The target is a bacterial DUF2147 domain-containing protein.

Target sequence: MKKINFYWIFIIIISESIFASEATLLGYWLTSESIVQIKHCENELCAQIEYIFVKEGVDPKSILDSNNTNPELQSRSLIGINLFEGFKKDIDVNKSIKGGRIYSPKEGKFFKAKLSLLKNGDLKVEGCVLFICDGEEWKPLIVTINPDGSHTAVLKNATE

Starting minibinder sequence: DEEEFIEAFLFLYRRIKRIKDKKELEEYVEELERRYEEEKPDYPDLDESDIESIARLLAALIKKRLLELDDE

Predicted complex (target, then binder):
Amino acid sequence: MKKINFYWIFIIIISESIFASEATLLGYWLTSESIVQIKHCENELCAQIEYIFVKEGVDPKSILDSNNTNPELQSRSLIGINLFEGFKKDIDVNKSIKGGRIYSPKEGKFFKAKLSLLKNGDLKVEGCVLFICDGEEWKPLIVTINPDGSHTAVLKNATE
Amino acid sequence: DEEEFIEAFLFLYRRIKRIKDKKELEEYVEELERRYEEEKPDYPDLDESDIESIARLLAALIKKRLLELDDE
């Protein structure tokens, strides 16, 4: 035990608390129909669709952004698109997160977004028109890349 | 404008359609009223006529949903 420094203990604790805000949102999330990765894209947060749950025999990449209001984007695969716009990395996860927009593939357009980190670790993700909101709760995942290149995903807080 | 109003109607319609019982419907209406009161400063261009139109649409959707839930 080389050094037990009273200031070192406080500095470590303070540092971890200060820099953990936006990192809480990073990672993989289970939605109703997909797996989304929240990550940094330059000075903003991105939410990239990584996987889409499909029926047996359907190629997930064949699921297109066909409802997009821009005809030039209708033939792109939903896998790989970014659902977030305008969420800067300096966000306070203890509050409702506003100021950005979310893309809805069903509606084919962006909506004003509200993100709320719930006490159970789920992320409430809402699209809004005026004060009227609709959305879902995304569940945190742990994703492992297997040696054969396949992916395994488990719920982060599953104790069962 | 009219496009935003149509989108608000579609949001209400879809959300109310997913409501499974009368208790949940009442809770949603209370949530809408609370959100409106908290967020109205963010919509200075939303006049009384716009609010009345939204309220009438909401009332119609609620009445329709209550009838559907009674038919179970």
């Amino acid at each position: 035990m080389k050094k037990i420094n009273f200031y070192w203990i406080f500095i470590i604790i303070i540092s971890e608390s200060i820099f953990a805000s936006e990192a809480t949102l990073l990672g993989y999330w289970l939605t109703s129909e997909s797996i989304v990765q929240i990550k940094h894209c330059e000075n903003e947060l991105c939410a990239q669709i990584e996987y889409i749950f499909v029926k047996e025999g359907v190629d997930p990449k064949s699921i297109l952004d066909s409802n997009n209001t821009n005809p030039e984007l209708q033939s792109r695969s939903l896998i790989g698109i970014n659902l977030f716009e305008g969420f800067k990395k300096d966000i306070d996860v203890n509050k409702s997160i506003k100021g950005g927009r979310i893309y809805s593939p069903k509606e084919g357009k962006f909506f004003k977004a509200k993100l709320s980190l719930l006490k159970n670790g789920d992320l409430k993700v809402e699209g809004c028109v005026l004060f009227i909101c609709d959305g879902e709760e995304w569940k945190p995942l742990i994703v492992t890349i297997n040696p054969d290149g396949s992916h395994t995903a488990v719920l982060k807080n599953a104790t069962e | 404008d009219e496009e935003e109003f149509i989108e608000a109607f579609l949001f209400l319609y879809r959300r109310i359609k997913r409501i499974k019982d009368k208790k949940e419907l009442e809770e949603y209406v209370e949530e809408l009223e609370r959100r409106y009161e908290e967020e109205k400063p963010d919509y200075p261009d939303l006049d009384e006529s716009d609010i009345e139109s939204i309220a009438r649409l909401l009332a119609a959707l609620i009445k329709k949903r209550l009838l559907e839930l009674d038919d179970e």

All structures and binding effects described here are computed predictions, and none has been measured.

Binding-wise, the design with R to Q at position 18 and I to V at position 54 is predicted to be impaired relative to the start. Originally, binder R18 forms a salt bridge with target D134, and binder I54 rests against target F131. The mutations remove a charge and shorten a hydrophobic side chain, but the variant cannot be placed reliably, so the cause is uncertain. Neither is kept.

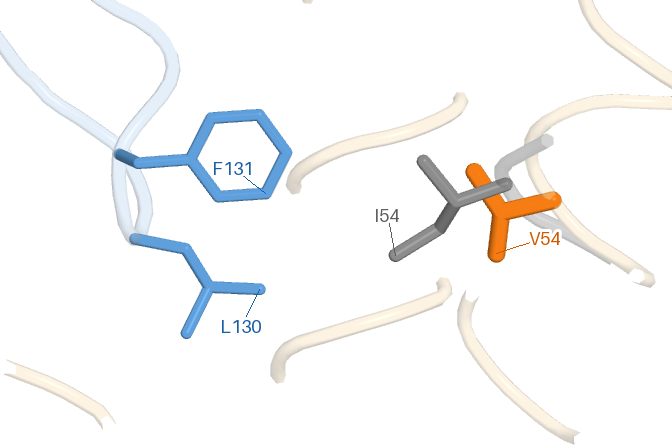
I to V at position 54 near target L130 and F131, with the old side chain gray, the new one orange and target residues blue. Each close-up shows one of several predicted models, with close polar atoms joined by dashes; the text goes by what most predictions agree on, which may be fewer bonds.

Consider F to M at position 11 with L to V at position 32, which together improve predicted binding. In the first helix, binder M11 keeps the ring's contacts with target F111, G127, V129, I132, C133 and D134 and adds C128, perhaps because a flexible chain follows the strand more closely. In the second helix, binder position 32 shifts from target I132 to F131. Either mutation could be responsible, and both are carried forward.

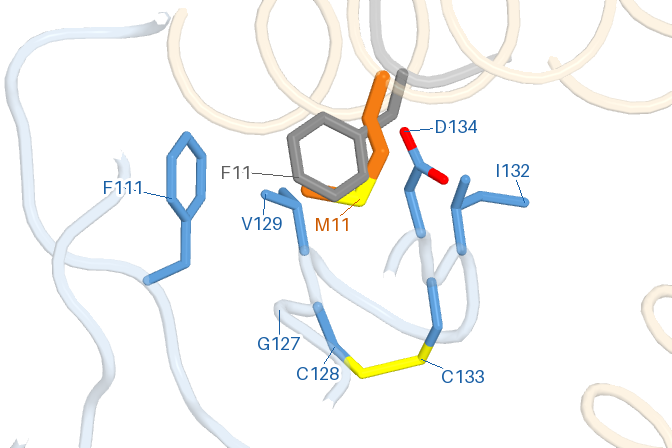
F to M at position 11 among target F111, G127 to V129, and I132 to D134.

When R to N at position 15 is modeled, the complex is less stable than with the best design so far. Binder N15 still touches target D134 and gains a hydrogen bond to the target C133 backbone, but the salt bridge to D134 disappears. The new bond apparently cannot replace the charge pair, so R15 stays.

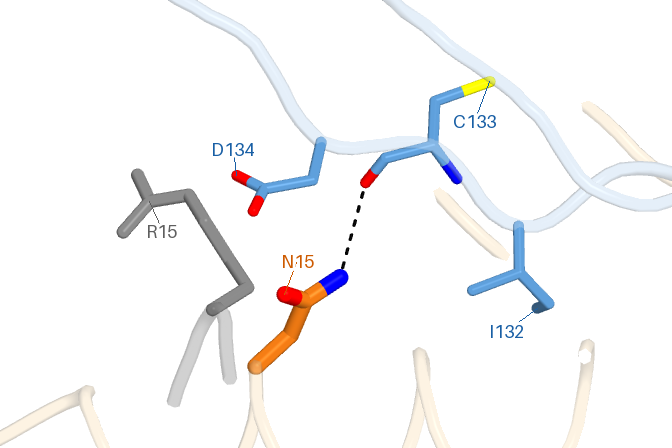
R to N at position 15 beside target I132, C133 and D134.

With R to Y at position 15, the binder is expected to associate less readily than the best design so far. Tyrosine also touches target D134 without a salt bridge, and it too is dropped. Two very different neutral replacements suggest that this position needs its positive charge.

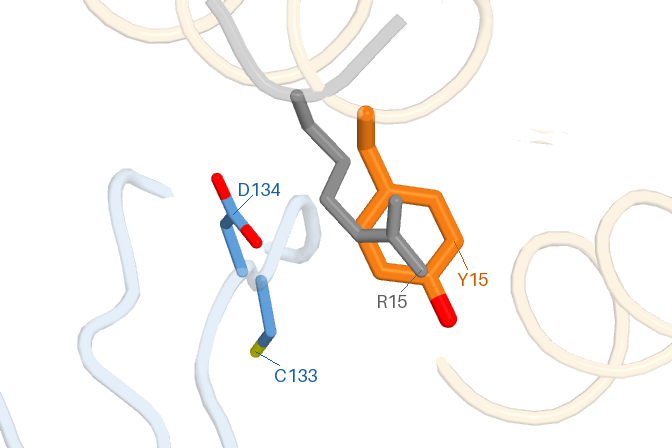
R to Y at position 15 beside target C133 and D134.

Here's what A to F at position 8 does: it sharply lowers predicted affinity. Binder A8 sits against target V129, probably with too little room for a ring, though no dependable model of the variant complex confirms this. Alanine stays.

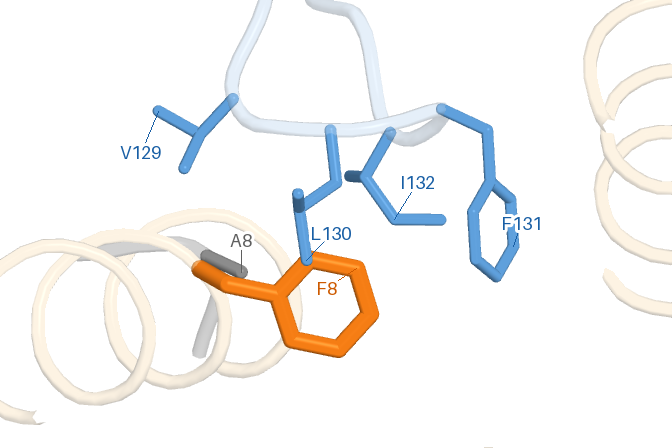
A to F at position 8 near target V129, L130, F131 and I132.

In predicted binding, the design with R to Y at position 15 and E to R at position 27 is severely impaired. It gives up the arginine that pairs with target D134, while binder E27 has no lasting target contact to lose. The drop exceeds that of Y15 alone, implicating the charge reversal, but there is no trustworthy arrangement to explain how. Both are discarded.

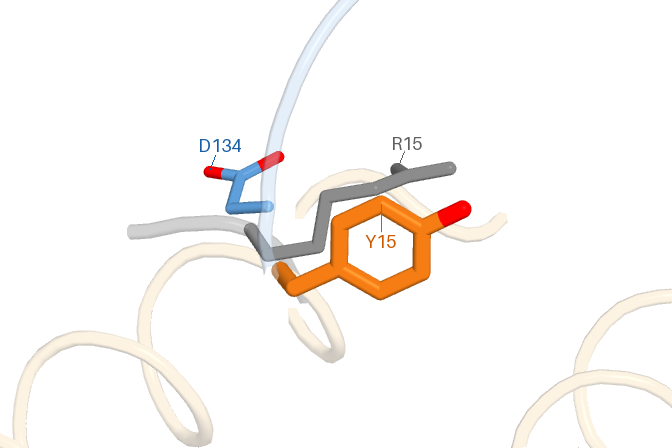
R to Y at position 15 near target D134.

Consider Y to L at position 43, which worsens computed binding. From a binder loop, Y43 lies against target L130 and F131 and hydrogen bonds to their backbone and to target K112. Leucine, with neither ring nor hydroxyl, holds none of these contacts and is not kept.

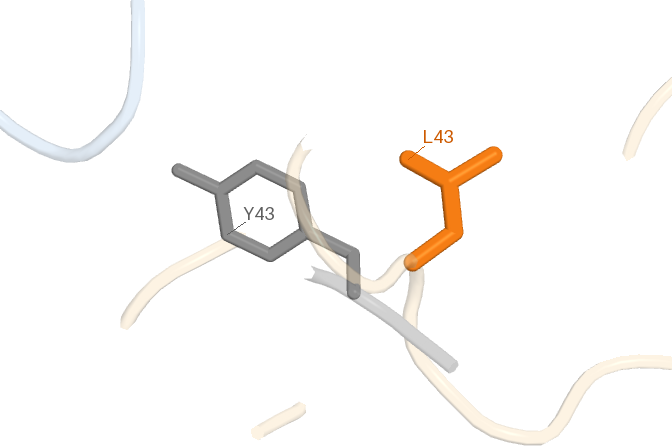
Y to L at position 43, with the old binder overlaid on the new pose and no target residue close enough to draw.

When R to G at position 14 and Y to F at position 43 are modeled together, the complex is destabilized. Glycine loses a salt bridge to target E107. Binder F43 still touches target L130, but loses target F131 and the hydrogen bonds. The hydroxyl may therefore matter, although this design alone cannot separate the mutations. Neither is retained.

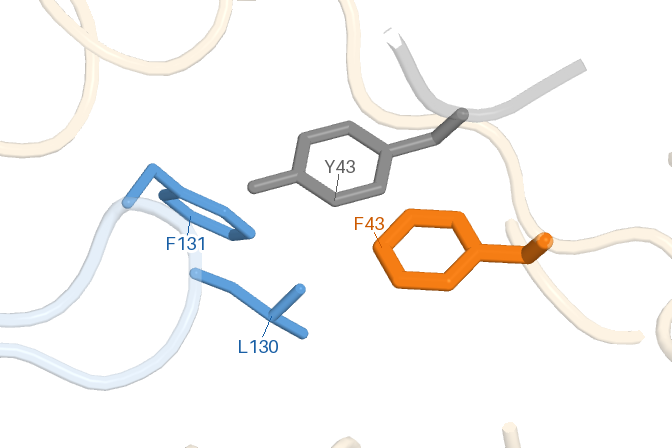
Y to F at position 43 near target L130 and F131, with the old binder overlaid on the new pose.

The design with R to M at position 14 and E to L at position 31 is predicted to associate about as readily as the best design so far. Salt bridges to target E107 and K124 vanish, and binder L31 only grazes the latter. Removing the negative charge near target E126 may offset these losses. The pair is set aside.

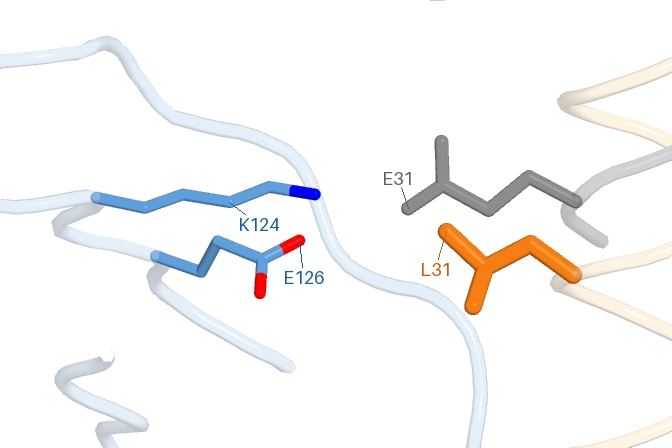
E to L at position 31 beside target K124 and E126.

Here's what R to G at position 14 does alone: it leaves predicted affinity about the same, and is not adopted. The salt bridge to target E107 seems dispensable, which points to binder F43 as the likely problem in the earlier pairing.

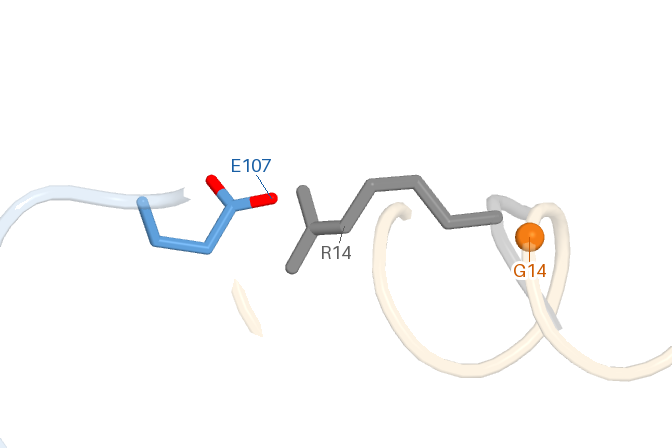
R to G at position 14 near target E107.

Binding-wise, the design with R to D at position 35 and A to F at position 55 is predicted to be improved. Binder R35 pairs with target E126 but sits near the positive target residues K114 and K124, whereas D35 forms a salt bridge with K114. In the third helix, binder F55 reaches target F131, which alanine does not. Better charge matching and added aromatic packing may both help, and both mutations are carried forward.

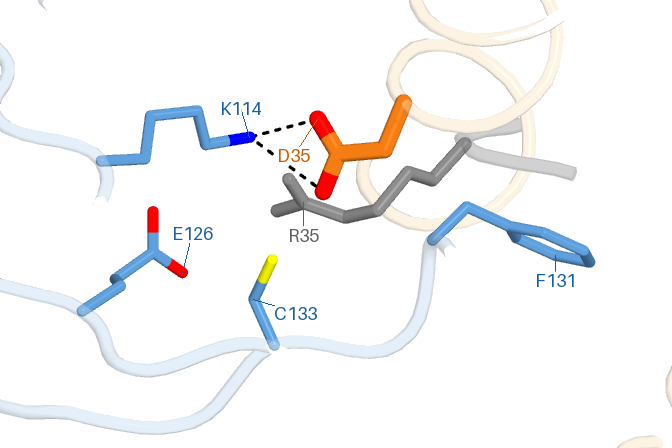
R to D at position 35 among target K114, E126, F131 and C133.

Consider M to F at position 11 with Y to F at position 28, which leave modeled binding much as it is. Binder F11 covers nearly the same patch as methionine. Binder F28 loses a hydrogen bond to the target C133 backbone, while binder R15 gains one, possibly compensating. Methionine thus appears replaceable here, though neither mutation is kept.

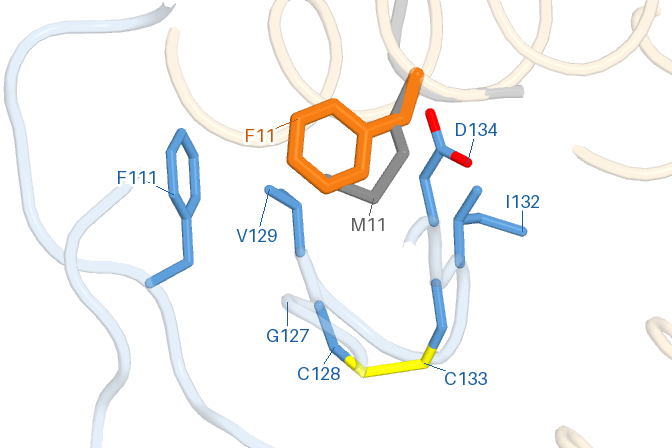
M to F at position 11 among target F111, G127 to V129, and I132 to D134.

When E to A at position 7 and D to N at position 35 are modeled, the stability of the complex is essentially unaffected. Binder A7 loses a salt bridge to target K109 but still touches target V129. Binder N35 hydrogen bonds to target K114 and contacts target F131, so a neutral polar group may suffice there. The best design so far stands.

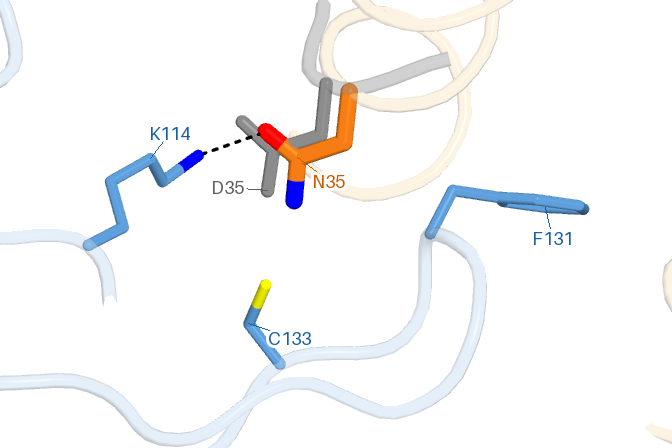
D to N at position 35 near target K114, F131 and C133.

With E to Y at position 7 and Y to W at position 43, the binder is expected to associate less readily than the best design so far. Binder Y7 trades its salt bridge for packing across target E107, K109 and F111. Binder W43 lies against target L130 and F131 without tyrosine's hydrogen bonds, and binder R15 loses its salt bridge to target D134. The extra packing seemingly cannot repay these polar losses, and both mutations are dropped.

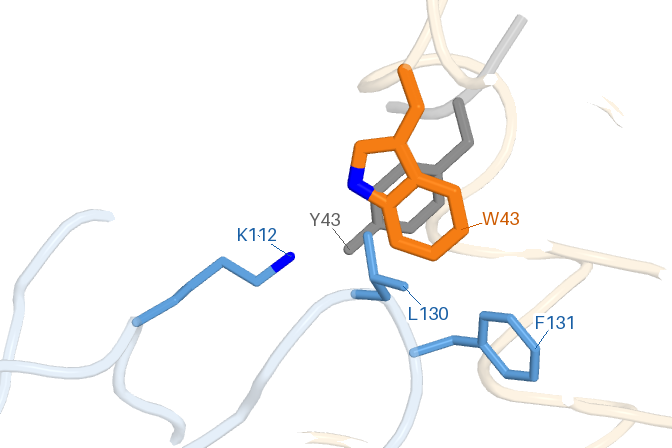
Y to W at position 43 beside target K112, L130 and F131.

Here's what I to T at position 62 does: it raises predicted affinity, and is carried forward. Neither side chain at this third-helix position makes lasting contact with the target, so the contacts do not explain the gain.

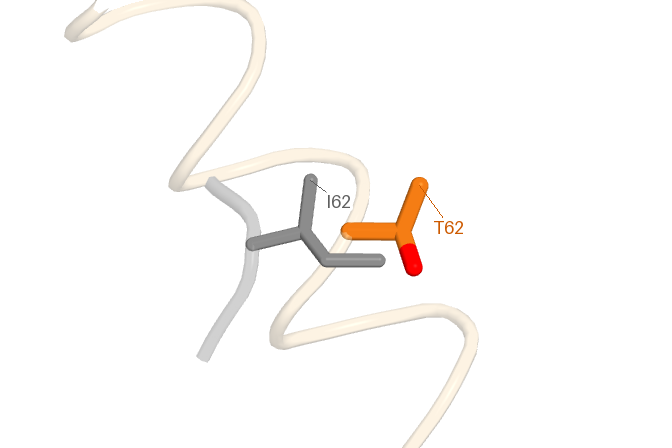
I to T at position 62, with no target residue close enough to draw.

In computed binding, the design with R to Y at position 15 and E to N at position 31 is impaired. Binder Y15 again loses the salt bridge to target D134, and binder N31 loses those to target K114 and K124. Since Y15 is unfavorable alone, the share due to N31 is unclear. Neither is kept.

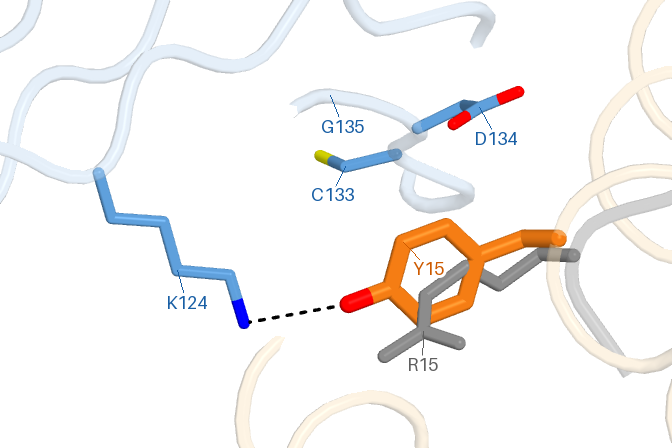
R to Y at position 15 with target K124, C133, D134 and G135.

Consider E to R at position 7, which leaves predicted binding about level and is not adopted. A salt bridge with target K109 becomes a meeting of like charges, while contact with target V129 persists. Charge seems to count for little at this position.

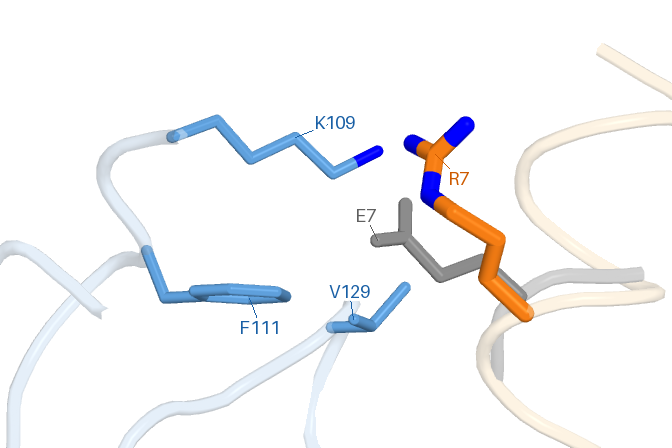
E to R at position 7 near target K109, F111 and V129.

The best design overall carries F to M at position 11, L to V at position 32, R to D at position 35, A to F at position 55 and I to T at position 62. It is predicted to bind far better than the start, with a confidently modeled interface.

Final sequence: DEEEFIEAFLMLYRRIKRIKDKKELEEYVEEVERDYEEEKPDYPDLDESDIESIFRLLAALTKKRLLELDDE

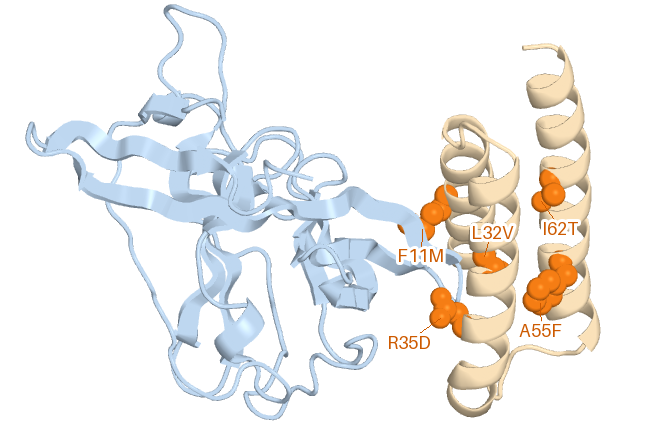
The final complex, with the target pale blue, the binder pale orange and side chains that differ from the start as orange spheres.

The predictions favor a binder that covers the target's hydrophobic stretch from V129 to I132, with a small residue at position 8 and a large nonpolar one, methionine or phenylalanine, at position 11. Binder V32, I54 and F55 gather around target F131, though none is tested alone. Position 43 favors tyrosine, apparently for combining packing with hydrogen bonds, and position 62 favors threonine over isoleucine for unknown reasons.

Around that patch, the models favor binder R15 opposite target D134, and an acidic or neutral polar residue at position 35 facing target K114. The charges at binder positions 7 and 14 appear optional. The changes to avoid, by these predictions, are bulk at position 8, loss of the positive charge at position 15 and replacement of the tyrosine at position 43.